Mutations in a minibinder against an LprI domain protein

The target was the lysozyme inhibitor LprI N-terminal domain-containing protein from Burkholderiaceae.

Target sequence: MNRRDTGFTEEPKPGAGRARRTARTALACCWAMLAFVPGAPRAQRAEWLDSRVTQATIVDTICMPGYVDRVLPSFEIQMRQKERLLKQRSIDASFASEYALDHRMPVLLGGSPNSPANLDLRRWEGREGQRRKERLAVYLKRCVCTGDITLKDAQSAMAGDWPNRYPNLSSMSCSGF

Starting binder sequence: MEEFDEELIEFLELLLKLYKGNPRLRKRLEEAIRKHPEEARKAMKKYRKSGKDFYISFFVDWYFY

In silico complex, binder last:
């Protein structure tokens, strides 16, 4: 409960979204409400994705056996990618094995195999760790390739709050995404 | 020791030293190197130039995970 916001506080801290009085007064202008959401930069970003992977192309891309191995850059390039990220994060090389070279959107789900925007470091272990992320990605990819969910649904699930939303992968069904 | 040349044997021994000579790991490391000898050589080349264990440990992380 917030005593300082009880009375007329609703007016004076006009964040743009707090123009509630303005929004009501400008009812004629509130049509923007229906299209209020700018192109949702929400859960996933175009710069994370491989444009070759779409719902129409999954049968020839992520749903083909061996797809990830074919599109990942060479071992040496991946090594340099991880080394660069460790340096950028000021992580000493002695700790390198604690981190995975992570794709923000997994390649299994149509993430770019080599775009710098899709690369990150993630600890292997833990609730938000790479091991759990990879298990989820495999499960989601299976659900996409069986037709139980769309590619977009799988990508949204991975980009969202998966550590909290999917705490027990062994009890999941494809319909729960 | 088996079908590895001197470079791959050295690579294996460096990995075993790095991971404290875990006997269960030896056979798995040998299989990894046998399957990916060129990647092992690339890692070894980088290791020789820098002395950084990162390059040889990356091979393990890359193969197993």
């Amino acid at each position: 409960m917030n005593r300082r916001d009880t009375g007329f506080t609703e007016e004076p801290k006009p964040g743009a979204g707090r123009a509630r009085r303005t929004a009501r007064t400008a009812l004629a202008c509130c049509w923007a409400m229906l299209a209020f959401v700018p192109g949702a930069p929400r859960a996933q970003r175009a710069e994370w994705l491989d444009s070759r992977v779409t719902q129409a192309t999954i049968v020839d891309t992520i749903c083909m056996p061996g797809y990830v191995d074919r599109v990942l850059p060479s071992f040496e390039i991946q090594m340099r990618q991880k080394e660069r990220l460790l340096k950028q994060r000021s992580i000493d090389a002695s700790f390198a094995s604690e981190y995975a070279l992570d794709h923000r959107m997994p390649v299994l789900l149509g993430g770019s195999p080599n775009s710098p925007a899709n690369l990150d470091l993630r600890r292997w272990e833990g609730r938000e760790g790479q091991r759990r992320k990879e298990r989820l990605a495999v499960y989601l990819k299976r659900c996409v390739c069986t037709g139980d969910i769309t590619l977009k649904d799988a990508q949204s699930a991975m980009a969202g709050d998966w550590p909290n939303r999917y705490p027990n992968l062994s009890s999941m069904s494809c319909s729960g995404f | 020791m088996e079908e590895f040349d001197e470079e791959l044997i050295e690579f294996l021994e460096l990995l075993l030293k790095l991971y404290k000579g875990n006997p269960r790991l030896r056979k798995r490391l040998e299989e990894a190197i046998r399957k990916h000898p060129e990647e092992a050589r690339k890692a070894m080349k980088k290791y020789r130039k820098s002395g950084k264990d990162f390059y040889i440990s990356f091979f393990v992380d890359w193969y197993f995970y």

Nothing was measured in the laboratory; all structures and effects on binding are a model's predictions.

1. Computed binding for Lys46Arg with Asp61Asn was far weaker than for the starting design, which remained the baseline. Binder Asp61, on helix 4, had formed a salt bridge with target Lys82, while binder Lys46, on helix 3, only grazed target Met79. The variant could not be placed reliably on the target. Asparagine keeps the shape of aspartate without its charge, so losing the bridge is a plausible cause.

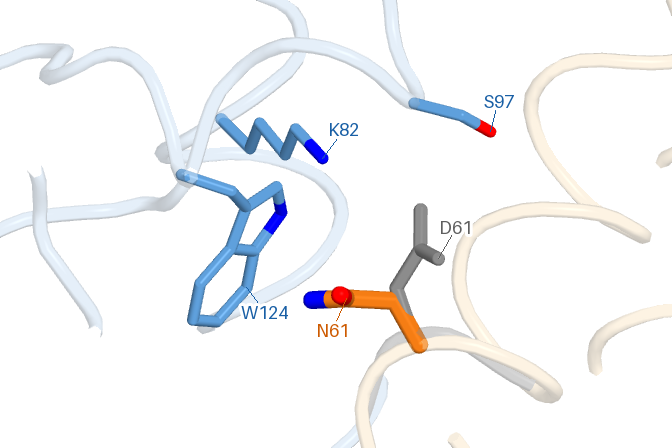
Asp61Asn is laid onto the baseline pose near target Lys82, Ser97 and Trp124, with the old side chain gray, the new one orange and target residues blue. Here and below, any dashes link polar atoms that lie close in one sampled model; the description keeps to bonds found in a majority of the models.

2. In the Glu39Asp and Phe58Tyr variant, predicted binding was far weaker than in the baseline. Both original residues had touched target Phe75, and binder Phe58 also lay against target Gln78, Met79 and Lys82. No dependable binding arrangement emerged. A hydroxyl may be costly to bury in this largely nonpolar patch, although the shorter side chain at 39 could also have mattered.

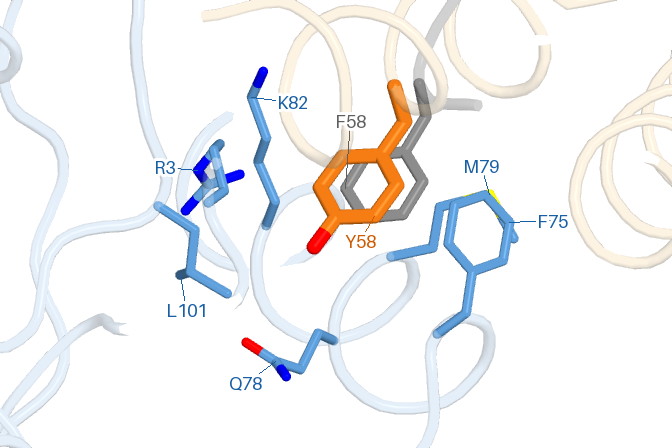
Phe58Tyr is shown among target Phe75, Gln78, Met79 and Lys82.

3. Following Ala43Val and Tyr65Glu, the binder was predicted to bind much more weakly. Binder Ala43 had sat against target Phe75, and the terminal Tyr65 against target Trp124 and Arg131. The new contacts were uncertain, but branched valine might crowd a space suited to alanine, and glutamate offers no ring to lay against tryptophan.

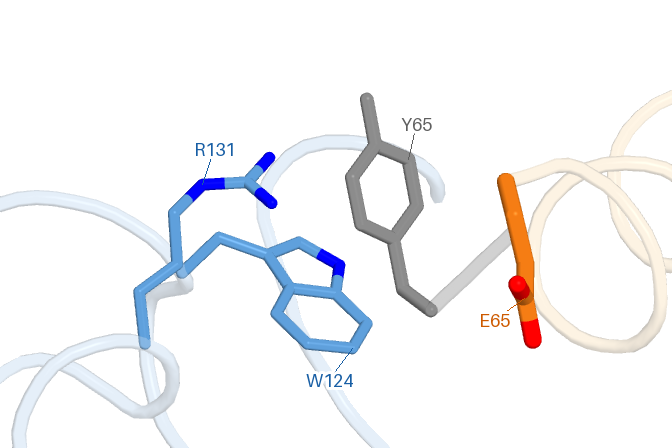
Tyr65Glu is overlaid on the baseline pose beside target Trp124 and Arg131.

4. The calculation for Tyr19Phe with Phe58Tyr gave far weaker binding. Binder Tyr19, on helix 1, had made no lasting contact with the target, whereas Phe58 was central to the interface. Again no clear complex resulted. Two losses with different partner mutations cast suspicion on the hydroxyl at 58, though it was never tested alone.

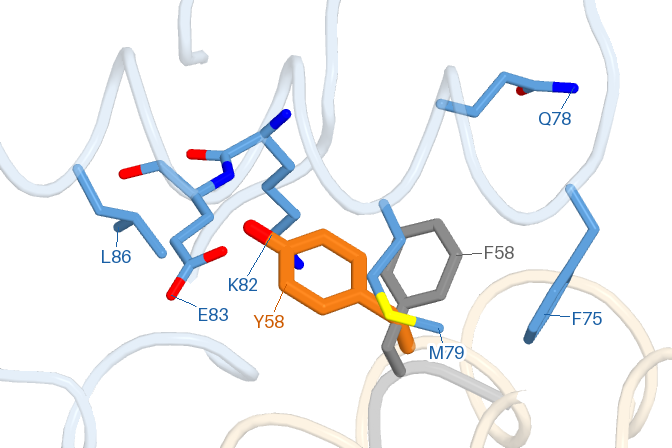
Phe58Tyr is overlaid on the baseline pose near target Phe75, Gln78, Met79 and Lys82.

5. In the Lys46Tyr and Asp61Gln variant, modelled binding fell far below the baseline. The mutations replaced a glancing contact with target Met79 and the acid paired with target Lys82, and the binder's position became uncertain. Glutamine can form hydrogen bonds, but being neutral it cannot replace a salt bridge.

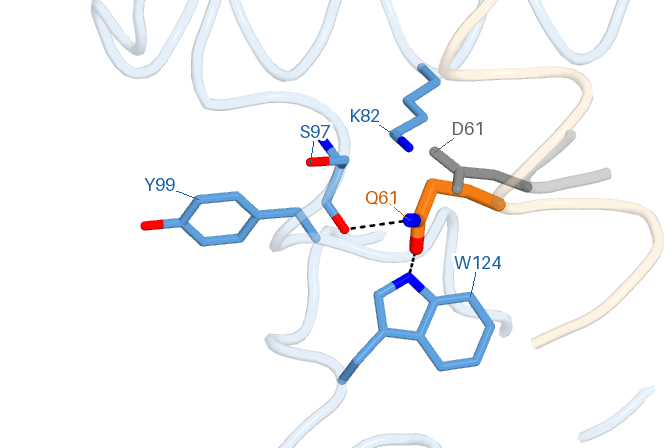
Asp61Gln is shown with target Lys82, Ser97, Tyr99 and Trp124.

6. Following Lys42Met and Asp61Ile, the binder was expected to bind much more weakly. Binder Lys42 had rested on target Phe75 and Glu76. Both mutations replaced a charge with a nonpolar group near an oppositely charged target residue, Glu76 or Lys82, which may explain why the model found no convincing fit.

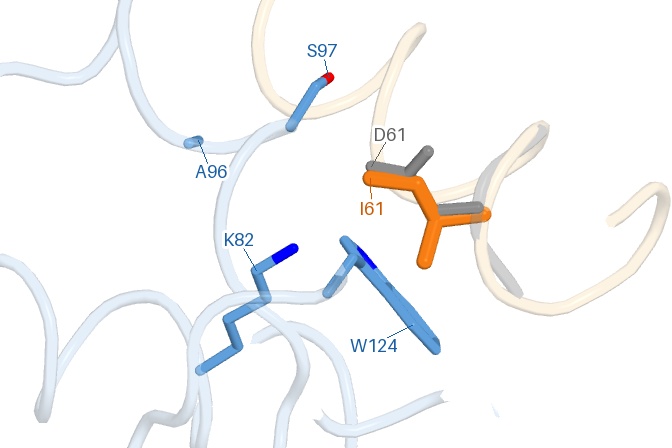
Asp61Ile is overlaid on the baseline pose near target Lys82, Ala96, Ser97 and Trp124.

7. Computed binding for Ala43Ser with Phe59Val was far weaker. The original binder residues had met target Phe75 from helices 3 and 4, and the variant had no well-defined placement. Serine adds polarity and valine removes an aromatic ring, so either could have spoiled the nonpolar cover over that phenylalanine.

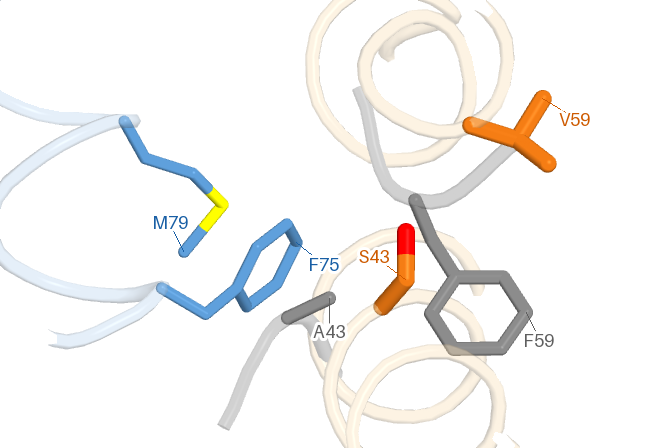
Ala43Ser and Phe59Val are shown beside target Phe75 and Met79.

8. In the Glu39Val and Asp61Gly variant, the predicted association was far weaker than in the baseline. The original residues had contacted target Phe75 and Lys82, respectively; their replacements could not be located with confidence. Glycine offers lysine no charged partner and also tends to destabilize helices.

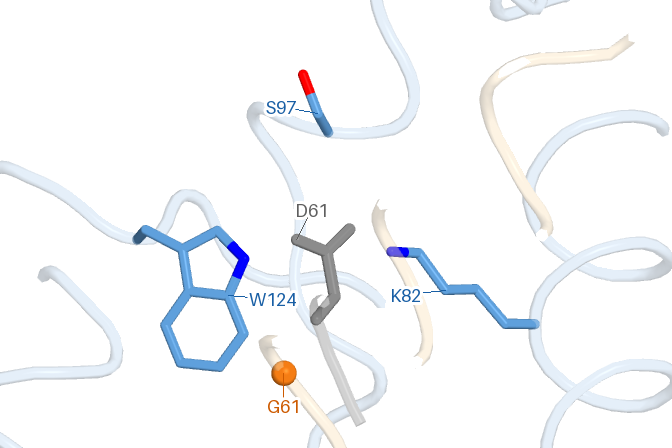
Asp61Gly is shown with target Lys82, Ser97 and Trp124.

9. Following Tyr55His and Trp62Phe, the binder was predicted to hold the target much more weakly. Binder Tyr55 had lain against target Met79 and hydrogen-bonded to target Glu83, while binder Trp62 touched target Phe75. The variant's binding mode was unresolved. Both replacements are smaller, suggesting that an aromatic ring may also need the reach to meet its partners.

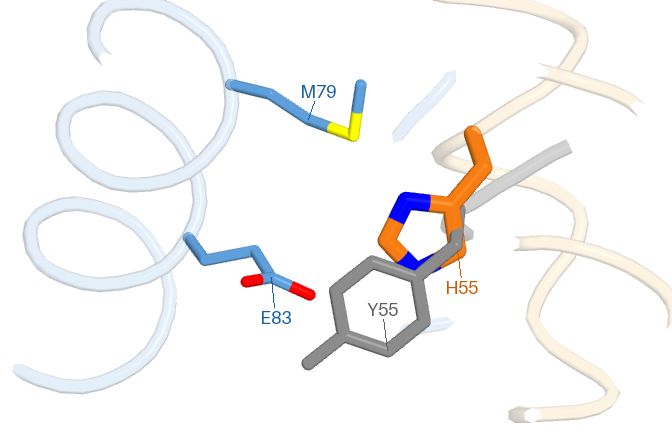
Tyr55His is shown beside target Met79 and Glu83.

10. The calculation for Leu29Phe with Asp61Glu gave far tighter binding, and this variant became the baseline. Binder Glu61 kept the salt bridge to target Lys82, touched target Ala100 and Trp124, and hydrogen-bonded to the backbone of target Leu101. Its extra methylene apparently carried the same charge farther. On binder helix 2, Phe29 met target Pro12, where leucine had made no steady contact. The binder also shifted, bringing its Tyr19 against target Lys13 and Pro14, and its Leu25 against target Pro12. Either mutation, or both, could have driven the gain.

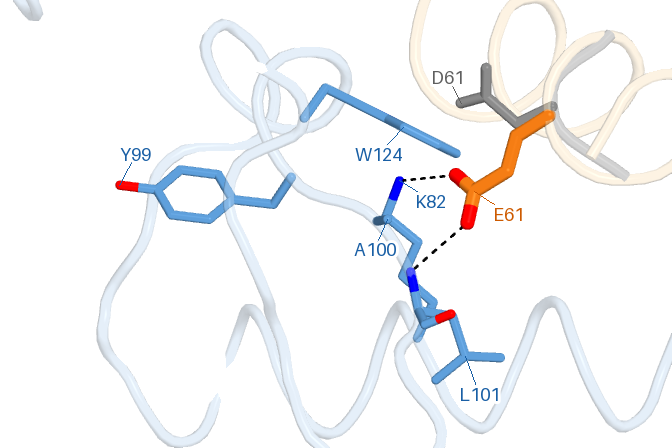
Asp61Glu is shown near target Lys82, Ala100, Leu101 and Trp124, with the old binder laid onto the new pose.

11. In the Phe54Tyr and Glu61Asp variant, predicted binding was far weaker than in the new baseline. Binder Tyr54 retained the contacts with target Met79, Lys82, Glu83, Leu86 and Ala96, and added hydrogen bonding to the target backbone. Binder Asp61 still bridged to target Lys82 but no longer reached Ala100 or Leu101. The binder moved, losing contacts with target Pro12 and Lys13. New hydrogen bonds thus did not guarantee a better interface overall.

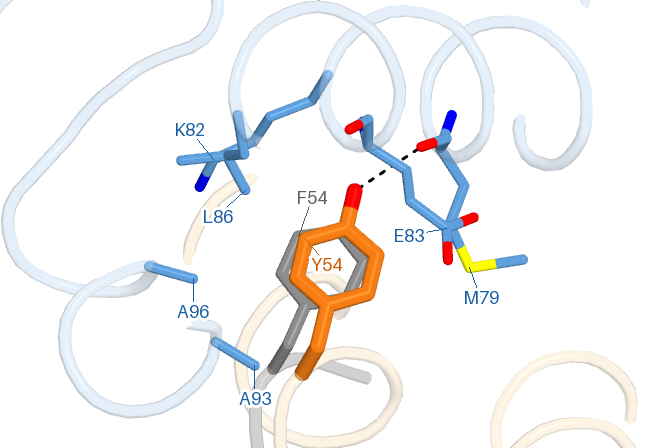
Phe54Tyr is shown among target Met79, Lys82, Glu83, Leu86 and Ala96.

12. Following Arg28Lys and Glu61Met, the binder was expected to bind much more weakly. Binder Arg28 had hydrogen-bonded to the backbone of target Glu10, and the variant yielded no trustworthy complex. Methionine cannot reproduce the charged interaction of glutamate with target Lys82, so length alone probably does not suffice at position 61.

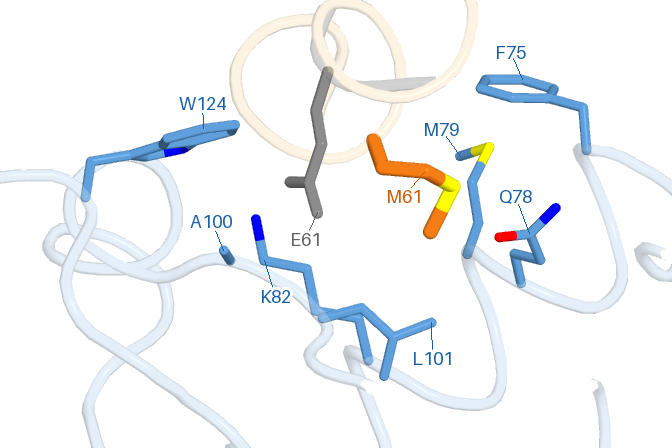
Glu61Met is shown with target Lys82, Ala100, Leu101 and Trp124.

13. Computed binding for Lys42Ile with Lys46Glu was tighter, and both mutations joined the baseline. Binder Ile42 gave up a salt bridge to target Glu76 but lay against both that residue and Phe75. Binder position 46 exchanged contact with target Met79 for a salt bridge to target Arg80, while bringing a negative charge close to target Glu76. The added packing and new ion pair seem together to have outweighed these costs.

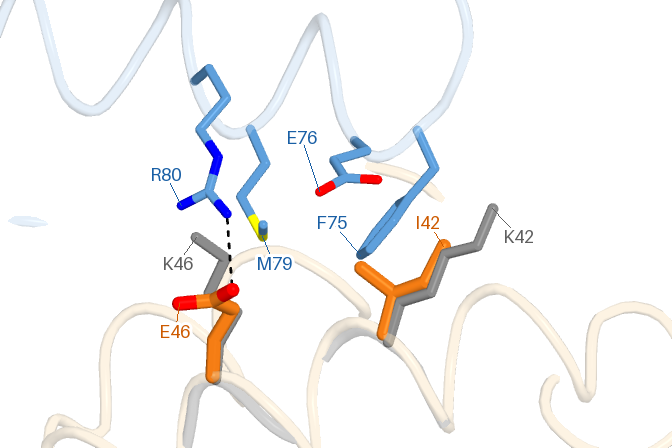
Lys42Ile and Lys46Glu are shown with target Phe75, Glu76, Met79 and Arg80.

14. In the Asp53Ile and Trp62Tyr variant, modelled binding was far weaker than in the baseline. Binder position 53 had no persistent target contact before or after. Position 62 left target Phe75 and hydrogen-bonded to target Gln78. In the shifted complex, binder Tyr63 met target Phe75, but binder Glu61 lost its hydrogen bond to target Leu101. The large tryptophan ring may have helped seat helix 4, although an effect from position 53 cannot be excluded.

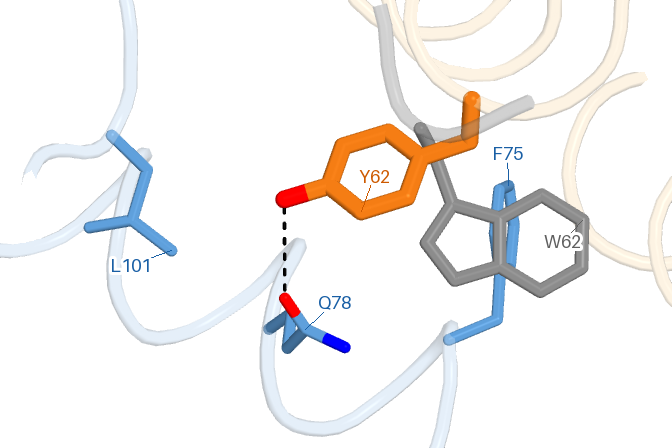
Trp62Tyr is shown near target Phe75, Gln78 and Leu101.

15. Following Ser57Leu and Tyr65Arg, the binder was predicted to bind more strongly, and both mutations were carried forward. Binder Ser57 had only brushed target Ser97, whereas leucine found a nonpolar partner in target Pro12. Binder Arg65 kept the contact with target Trp124, adding a salt bridge to target Glu134 and a hydrogen bond to the backbone of target Leu101. Arginine plausibly suits this site because its flat, charged tip can both lie against rings and donate hydrogen bonds. The binder also shifted, so that its Leu18 formed a backbone hydrogen bond with target Lys13 and its Tyr19 met target Phe8 and Glu10.

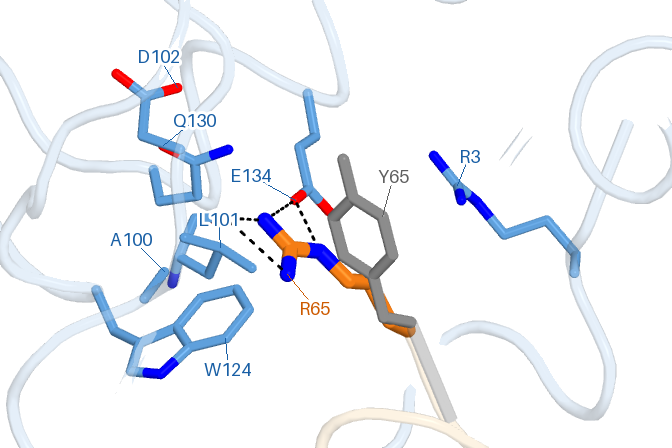
Tyr65Arg is shown near target Leu101, Trp124 and Glu134, with the old binder laid onto the new pose.

16. The calculation for Glu39Ala with Tyr55Leu gave weaker binding. Binder Ala39 still touched target Phe75. Binder Leu55 stayed against target Met79 but lost both packing and hydrogen bonding with target Glu83. That loss is a likely contributor, although other contacts changed too, including a broken salt bridge between binder Arg28 and target Asp5.

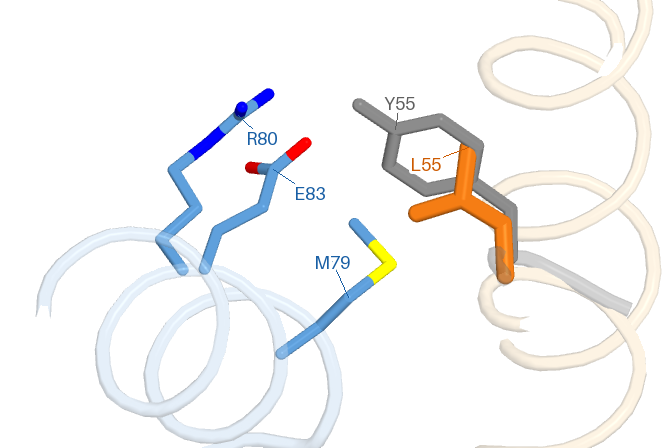
Tyr55Leu is shown beside target Met79, Arg80 and Glu83.

17. In the Glu39Val and Glu61Leu variant, predicted binding was far weaker than in the baseline. Binder Val39 maintained contact with target Phe75, but Leu61 touched only target Ser97, giving up target Lys82, Leu101 and Trp124. The bridge from binder Arg28 to target Asp5 also disappeared. Like every other variant without an acid at 61, this one pointed to a need for that charge.

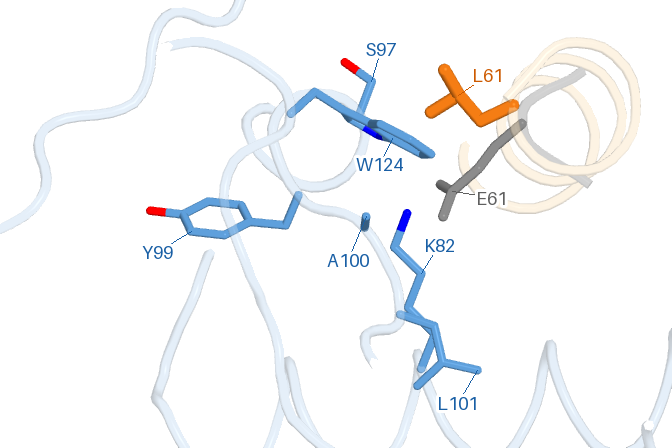
Glu61Leu is shown with target Lys82, Ser97, Leu101 and Trp124.

The best design was variant 15, predicted to bind far more tightly than the start. It carried Leu29Phe, Lys42Ile, Lys46Glu, Ser57Leu, Asp61Glu and Tyr65Arg.

Final binder sequence: MEEFDEELIEFLELLLKLYKGNPRLRKRFEEAIRKHPEEARIAMKEYRKSGKDFYILFFVEWYFR

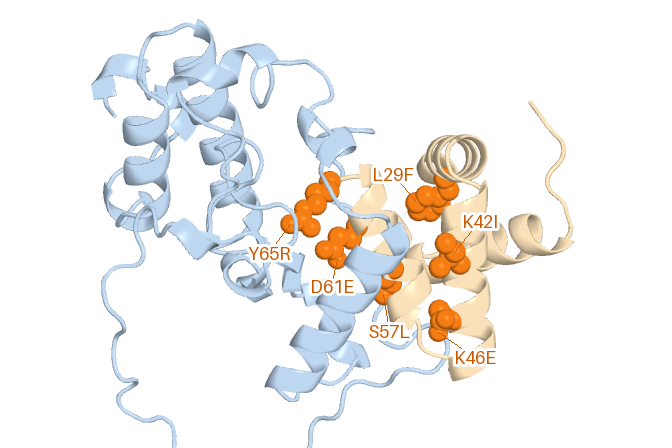
The final complex is shown with the target pale blue, the binder pale orange and the side chains that differ from the start as orange spheres.

Since mutations always came in pairs, preferences at single positions are inferences. The predictions favor an aromatic face on binder helix 4, made of Phe54, Tyr55, Phe58, Phe59 and Trp62, against the target's helical stretch from Phe75 to Leu86, with the tyrosine hydrogen-bonding to target Glu83. Nonpolar Ile42 and small Ala43 on the binder help cover target Phe75. At binder position 61 they favor glutamate, which has the charge for target Lys82 and the reach for the backbone of target Leu101. Around this core, they favor an acid at binder position 46 for target Arg80, arginine at 65 for target Trp124 and Glu134, and nonpolar side chains at 29 and 57 for target loop residues Phe8 and Pro12. They disfavor neutralizing or shortening binder Glu61, adding hydroxyls at 54 or 58, enlarging Ala43, and shrinking the aromatic side chains at 55, 59 or 62.